The starting design was a helical minibinder of 93 residues, set against a largely helical face of an MmcQ/YjbR family DNA-binding protein from Alphaproteobacteria. All structures and binding outcomes described here were predicted by computer, and none was measured.

Target sequence: MSPKQFHDVVMSFPETEAGTSYGYPSYKSFGKFLTRLRTEDDSVVLGCVPLDEREMLCEADPETFHVTDHYRSYPYVLARLKRLDAKTLRGYLTRQWRHNAPKKWLKAWDEGQTPASAESKPTKAKPKTGSRKR

Starting design: SLMALFVRLLKAYKAGPGSERFRILEREFNREMRKARRRRARRMRALAKKRGEGLEATMADAEKVKEPIPDMKAVFASPALFREKMAEVMLLQ

In silico complex, binder last:
Amino acid sequence: MSPKQFHDVVMSFPETEAGTSYGYPSYKSFGKFLTRLRTEDDSVVLGCVPLDEREMLCEADPETFHVTDHYRSYPYVLARLKRLDAKTLRGYLTRQWRHNAPKKWLKAWDEGQTPASAESKPTKAKPKTGSRKR
Amino acid sequence: SLMALFVRLLKAYKAGPGSERFRILEREFNREMRKARRRRARRMRALAKKRGEGLEATMADAEKVKEPIPDMKAVFASPALFREKMAEVMLLQ
Repeated sequence: MSPKQFHDVVMSFPETEAGTSYGYPSYKSFGKFLTRLRTEDDSVVLGCVPLDEREMLCEADPETFHVTDHYRSYPYVLARLKRLDAKTLRGYLTRQWRHNAPKKWLKAWDEGQTPASAESKPTKAKPKTGSRKR
Repeated sequence: SLMALFVRLLKAYKAGPGSERFRILEREFNREMRKARRRRARRMRALAKKRGEGLEATMADAEKVKEPIPDMKAVFASPALFREKMAEVMLLQ
């Protein structure tokens, strides 16, 4: 997928903000790191991937999944962007997004409510898609 | 857990995809995948109704319930199918 398609998938998660890290796209949800693109290899940084699951991914699909020494002791795996599609990327990002969300916020969201922002009062904007902030 | 079944099934595949252990684990995994897909589809429909969203928001999950689960030997032999299936397991977990 392209960096633009990546951006659209990441920004579809509620309470997500775009920024940059070393001049490349970086994203936070609920004020916490969600994901970014790496300059070195155009890989996506995927968190909440236990080391045994990472080993499975890297062994089964080494042209997509890899890890560098920087991440080796942490529950992260790198995935080459050009080998992912939007549906697959959403599947891998959901764990980190849910991990970042405050427990009360996430419970309300799972029950079909549109909870207030964890850090600031939401602006009153009419939703144009499935996202609601009231 | 569904991920734990997926891991055990992969290990059984590596040890011998024609084995009785693999067949038993595959049947269990497929059964649990179908349950998880139905549970998610029901949850997403209920959420869409509460949020005032159209049923279009739930179509992907509803279609997944109808989708046959592929032969897991084929999934484990294909890097593309493996990464797609693992993404689904992570989502349903």

Two binder helices made most of the contacts. On helix 1, Phe6, Val7 and Leu10 gathered around target Met56, while Met3 lay against target Glu53 and Lys14 paired with target Glu59. On helix 5, Phe82 and Met86 reached target Met56 and Leu57, Arg83 formed a salt bridge with target Asp61, and Met90 rested on target Tyr92 and Arg95. Helix 2 met a separate stretch of the target, from Trp109 to Gly112.

## Step 1: L10F

Binder Leu10, on helix 1, touched only target Met56. The substitution L10F was predicted to be advantageous and became the running best. The ring kept that contact and extended to target Glu59 and Ala60. Broader packing along the target helix probably outweighed the accompanying losses, which included the salt bridge from binder Lys14.

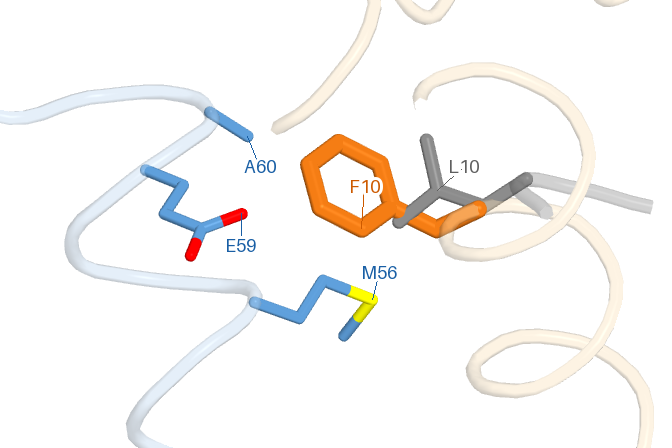
L10F beside target Met56, Glu59 and Ala60, with the old side chain gray, the new one orange and target residues blue. Throughout, dashed lines are the polar contacts of just the one model drawn; the text counts only contacts that most of the models share.

## Step 2: R43L

R43L replaced a helix 2 arginine that had no lasting contact with the target. It was predicted to be tolerated, without gain, and was not kept. Leucine made no steady contact either, which suggested that this position contributed little to recognition.

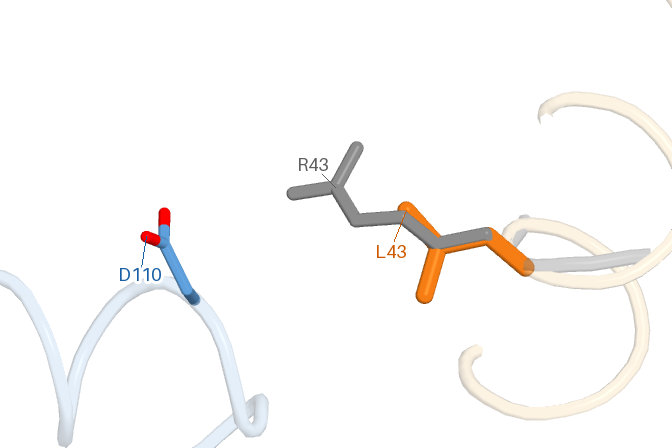
R43L, shown with target Asp110.

## Step 3: R51V

Further along helix 2, binder Arg51 only grazed target Trp109 and Gly112. With R51V the design was level by the score, and the running best stood. Valine settled against target Gly112, but a glycine offers little surface to bury, perhaps too little to matter.

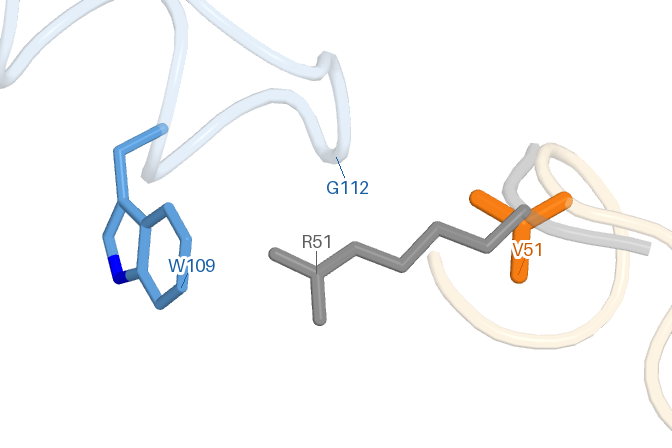
R51V near target Trp109 and Gly112.

## Step 4: F10Y and F82S

Two binder rings changed together. F10Y added a hydroxyl to the one covering target Met56, Glu59 and Ala60, and F82S removed the one covering target Met56, Leu57 and Ala60. The pair was predicted to be severely damaging and was discarded.

Tyr10 retained its packing and hydrogen-bonded to target Glu59. Ser82 held no steady contact, and binder Pro79 parted from target Asp61. Uncovering the nonpolar patch was the likelier cause, since serine is too short and polar to stand in for a ring, although this step did not separate the substitutions.

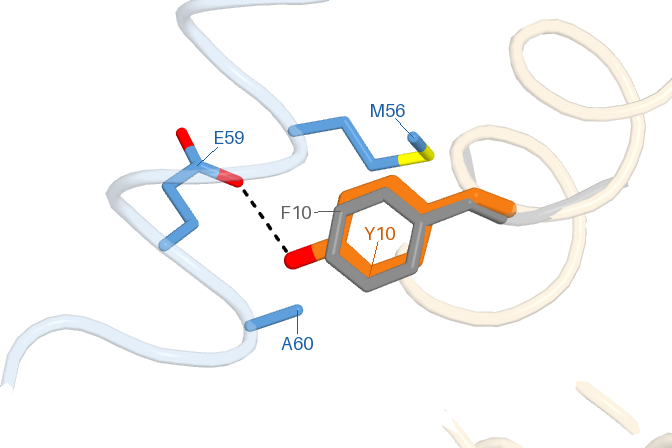
F10Y against target Met56, Glu59 and Ala60.

## Step 5: R51L

R51L put leucine in place of binder Arg51, with its glancing contacts to target Trp109 and Gly112. The substitution was expected neither to help nor to hurt, so arginine stayed. Like valine, leucine leaned on target Gly112, while binder Lys50 lost its hydrogen bond to the backbone of target Glu111. Nonpolar packing at this edge seemed to offer no net benefit.

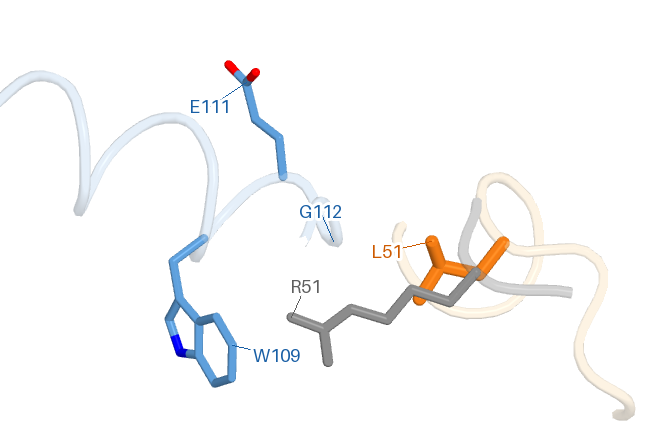
R51L with target Trp109, Glu111 and Gly112.

## Step 6: F10Y and L47S

F10Y, at the ring over target Met56, Glu59 and Ala60, was combined with L47S, at a helix 2 leucine that brushed target Asp110 through Gly112. By the score, this variant was inferior to the running best.

Tyr10 again hydrogen-bonded to target Glu59, and Ser47 remained faintly in touch with target Gly112. The contacts gave no clear explanation. Taking a hydroxyl out of water has a cost, and serine supports a helix less well than leucine, so either substitution could have contributed.

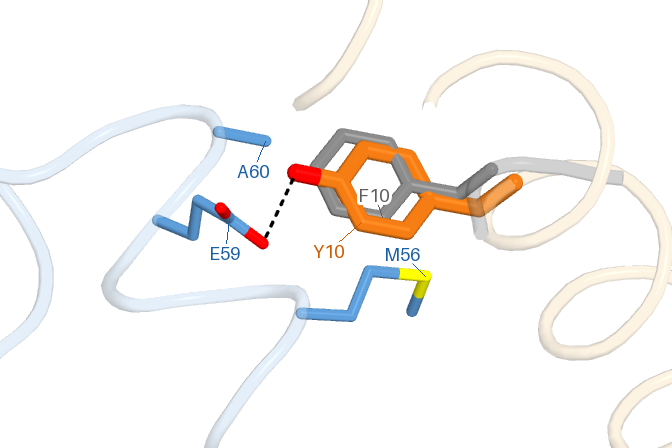
F10Y and the neighboring target residues Met56, Glu59 and Ala60.

## Step 7: V7R

Binder Val7, on helix 1, sat against target Asp52, Glu53 and Met56. V7R, which brought a positive charge to this acidic neighborhood, was predicted to be tolerated but no better, and it was set aside. Arginine formed a salt bridge with target Asp52 and a hydrogen bond to its backbone, but left target Glu53. The new bonds may only have repaid the lost packing and the cost of ordering a flexible side chain.

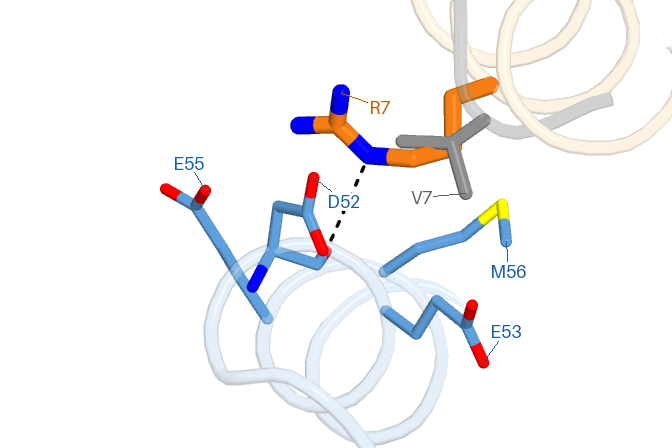
V7R among target Asp52, Glu53, Glu55 and Met56.

## Step 8: M3W

Near the start of helix 1, M3W replaced a methionine lying on target Glu53. It was expected to hurt greatly, and Met3 was retained. Tryptophan hydrogen-bonded to target Glu53 and reached target Met56, while binder Val7 lost touch with target Asp52. These changes hardly accounted for so large a decline. Possibly the rigid indole fitted poorly where a flexible chain could adapt.

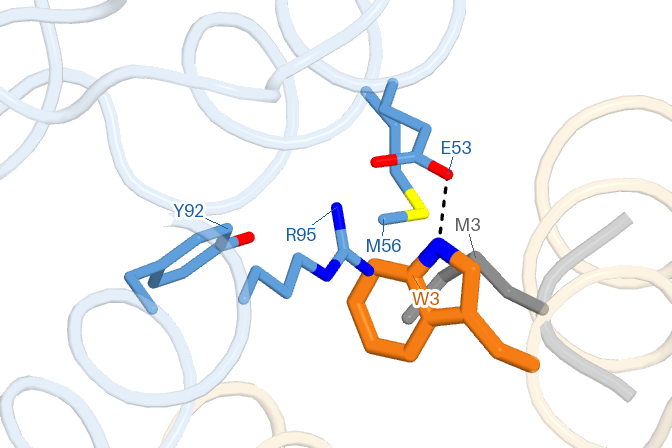
M3W with target Glu53, Met56, Tyr92 and Arg95.

## Step 9: L91E

In the running best, binder Leu91 on helix 5 had no stable partner on the target. L91E left the prediction essentially unchanged and was not adopted. The glutamate only skimmed target Lys87, so the opposite charges were probably too loosely associated to add much.

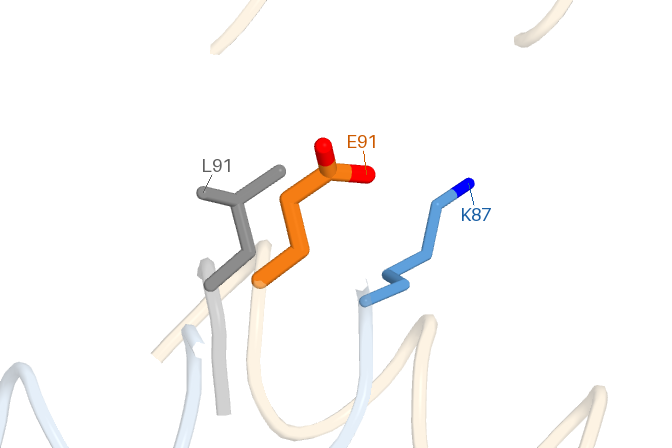
L91E near target Lys87.

## Step 10: M3Y

M3Y exchanged binder Met3, the neighbor of target Glu53, for tyrosine. This substitution was predicted to be damaging, though less so than tryptophan, and was dropped. Tyrosine lay against target Glu53 and Arg95 and hydrogen-bonded to target Tyr92. Once more binder Val7 lost target Asp52, hinting that a ring at position 3 disturbed the seating of helix 1 despite making extra contacts.

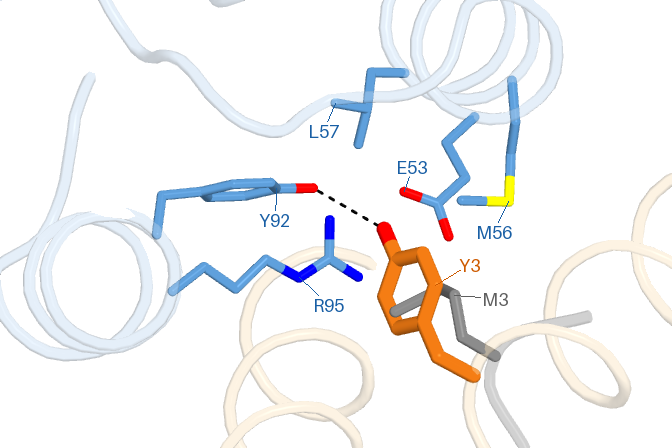
M3Y with target Glu53, Met56, Leu57, Tyr92 and Arg95.

## Step 11: F82V and R83M

F82V and R83M altered adjacent residues of helix 5. Binder Phe82 covered target Met56, Leu57 and Ala60, while binder Arg83 formed salt bridges with target Asp61 and Asp85, close to the target's own Arg83. Together the substitutions were expected to hurt, and neither was kept.

Val82 reached only target Ala60, and Met83 lay on target Leu57, Asp61 and Phe65. The new packing and the relief of charge repulsion apparently failed to make up for losing the ring, the salt bridges or both.

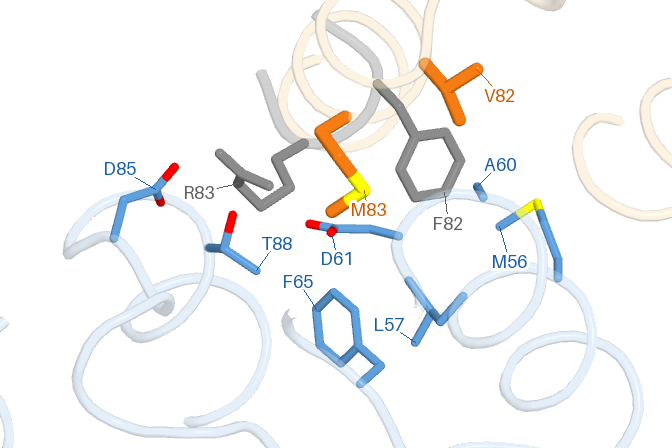
F82V and R83M with target Met56, Leu57, Ala60, Asp61, Phe65, Asp85 and Thr88.

## Step 12: F10V and M90Q

F10V shortened the side chain spanning target Met56, Glu59 and Ala60, and M90Q placed an amide where a helix 5 methionine touched target Gly91 and Tyr92. The variant was far inferior by the score and went no further.

Val10 retained only target Met56, and binder Pro79, Phe82 and Arg83 each lost some packing. Gln90 kept its neighbors and added a hydrogen bond to target Arg95. The pattern suggested a loosened central patch, but a penalty for the polar glutamine could not be excluded.

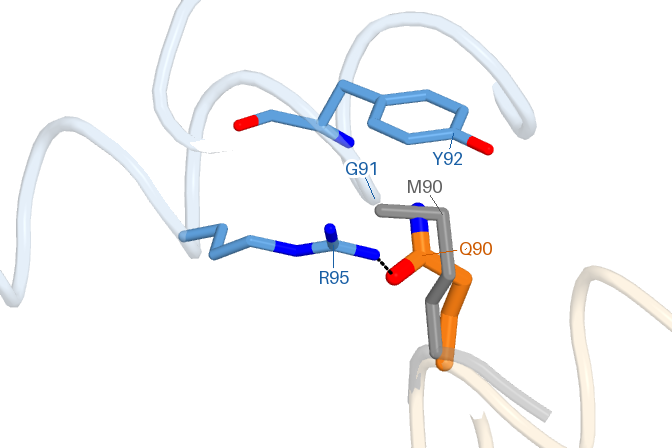
M90Q beside target Gly91, Tyr92 and Arg95.

## Step 13: G54S and M90L

G54S changed a binder loop glycine with no steady target contact, while M90L changed the methionine on target Gly91 and Tyr92. The combination was superior by the score, and both substitutions entered the running best.

Leu90 touched the same two residues, Ser54 stayed out of the interface, and binder Arg51 gained a hydrogen bond to the backbone of target Gly112. Leucine has fewer rotatable bonds than methionine, and serine restricts a backbone more than glycine does. Either might have reduced the cost of ordering the binder, but their effects were not separated.

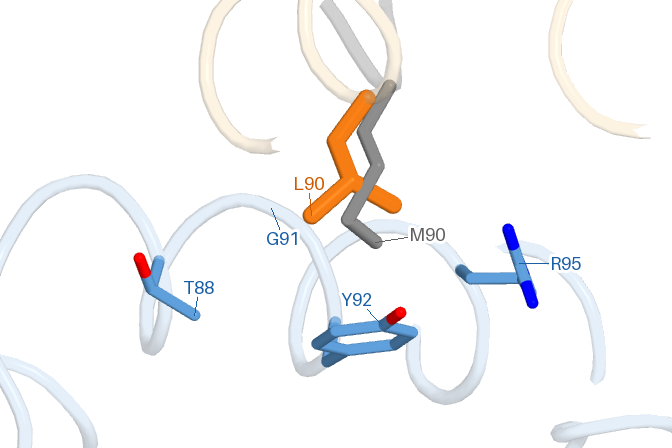
M90L beside target Thr88, Gly91, Tyr92 and Arg95.

## Step 14: K50Y

Binder Lys50, on helix 2, hydrogen-bonded to the backbone of target Glu111. K50Y was predicted to be neutral, leaving the running best as it was. Tyrosine traded that bond for packing against target Gly112, apparently an even exchange at this margin of the interface.

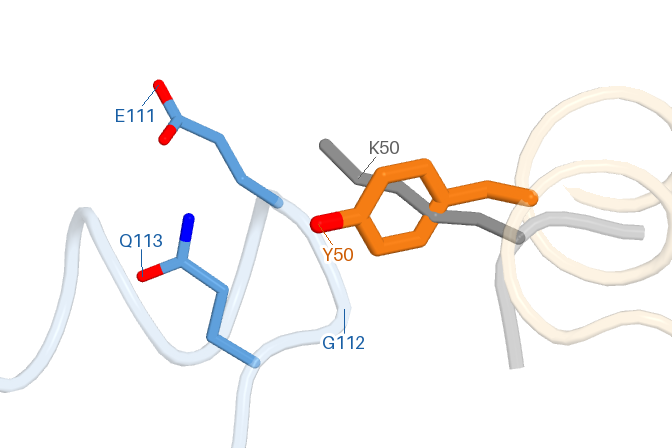
K50Y near target Glu111, Gly112 and Gln113.

## Step 15: V7R and K85M

V7R again replaced the valine on target Asp52, Glu53 and Met56, now alongside K85M at a helix 5 lysine without a steady target partner. The pair was predicted to be damaging and was not carried forward.

Arg7 formed its salt bridge to target Asp52, this time without the backbone hydrogen bond. Met85 made no lasting contact, and binder Arg51 lost its bond to target Gly112. Because V7R alone had been tolerated, the decline could have reflected K85M, the combination or the changed background.

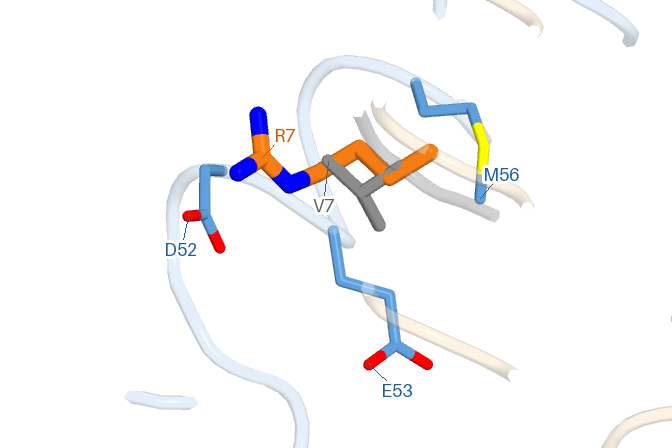
V7R against target Asp52, Glu53 and Met56.

## Step 16: M86Q

On helix 5, binder Met86 nestled against target Leu57, Phe65 and Thr88. M86Q, a polar replacement of similar length, was predicted to be tolerated, though it did not displace the running best. Glutamine kept only Leu57 of those partners and hydrogen-bonded to target Tyr92, which plausibly compensated for the reduced packing.

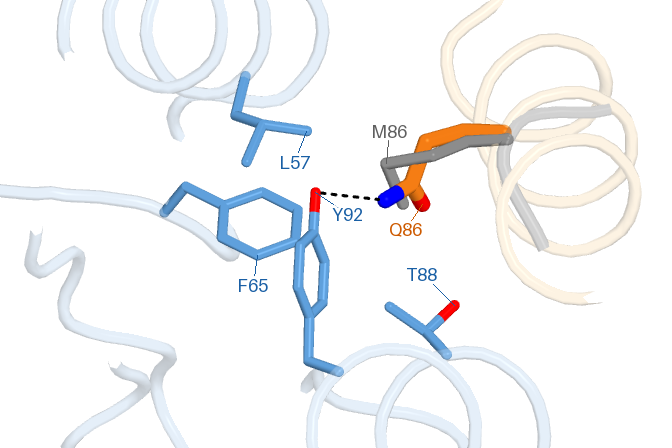
M86Q among target Leu57, Phe65, Thr88 and Tyr92.

## Step 17: F10Y and K66I

F10Y, over target Met56, Glu59 and Ala60, was paired with K66I, at a helix 3 lysine outside the interface. The score did not distinguish this variant from the running best, which stayed in place. Tyr10 preserved the ring contacts and bonded to target Glu59, while Ile66 found no partner. Unless K66I masked a penalty, tyrosine was acceptable here, which pointed tentatively to F82S and L47S in the earlier declines.

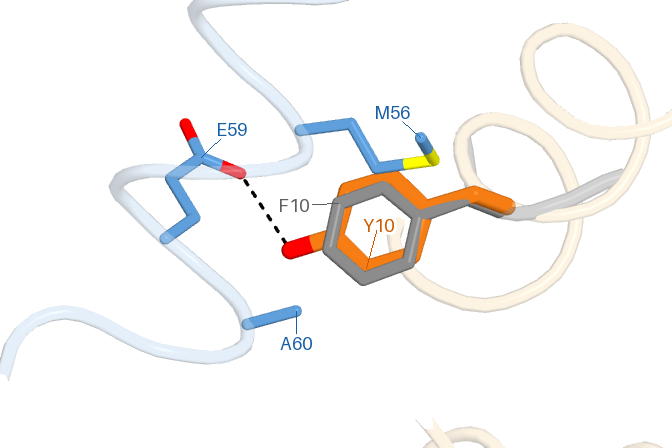
F10Y over target Met56, Glu59 and Ala60.

## Step 18: V7Y

V7Y introduced a large ring where binder Val7 met target Asp52, Glu53 and Met56. It was expected to hurt, and valine remained. Tyrosine gained a hydrogen bond to target Glu55 but gave up target Glu53, and binder Arg51 lost its bond to target Gly112. The ring may have been harder to accommodate than compact valine or flexible arginine.

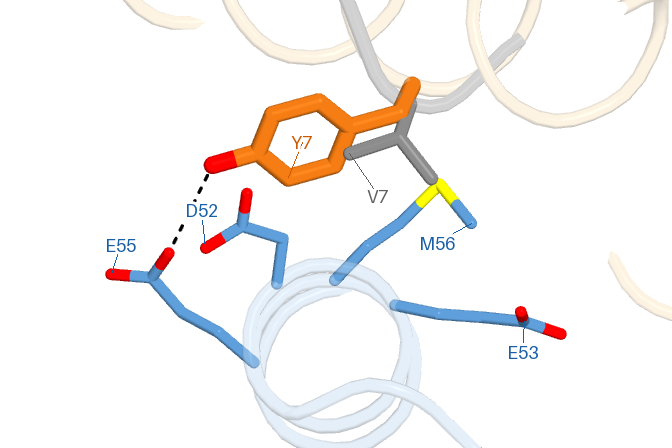
V7Y among target Asp52, Glu53, Glu55 and Met56.

## What the predictions favored

The best design overall came from step 13 and carried L10F, G54S and M90L. It was far superior to the start by the score, and its interface was predicted with confidence.

Final design: SLMALFVRLFKAYKAGPGSERFRILEREFNREMRKARRRRARRMRALAKKRGESLEATMADAEKVKEPIPDMKAVFASPALFREKMAEVLLLQ

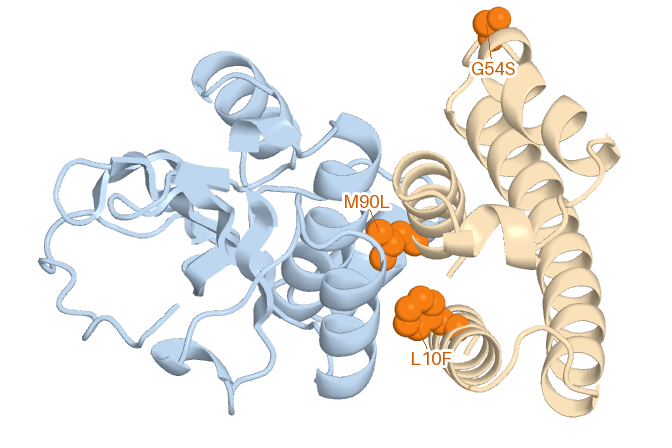
The whole final complex, with the target pale blue, the binder pale orange and side chains that differ from the start as orange spheres.

The predictions chiefly favored aromatic cover for the target patch of Met56, Leu57 and Ala60, supplied by binder Phe10 and Phe82 with support from Phe6. Only at position 10 was the ring's benefit isolated, but every variant with a small residue at 10 or 82 fared worse. Beside these rings, flexible Met3 and compact Val7 were preferred to aromatic replacements.

Along helix 5, the favored design kept binder Arg83 paired with target Asp61, accepted methionine or glutamine at position 86, and placed Leu90 on target Gly91 and Tyr92, a choice tested only together with Ser54. Binder positions 43, 50, 51 and 91 were indifferent to the substitutions tried.

The predictions argued against shrinking the central rings, adding rings at positions 3 or 7, and counting on an extra hydrogen bond or salt bridge to improve a design. They favored broad nonpolar packing around target Met56, bordered by side chains compact or flexible enough to leave it undisturbed.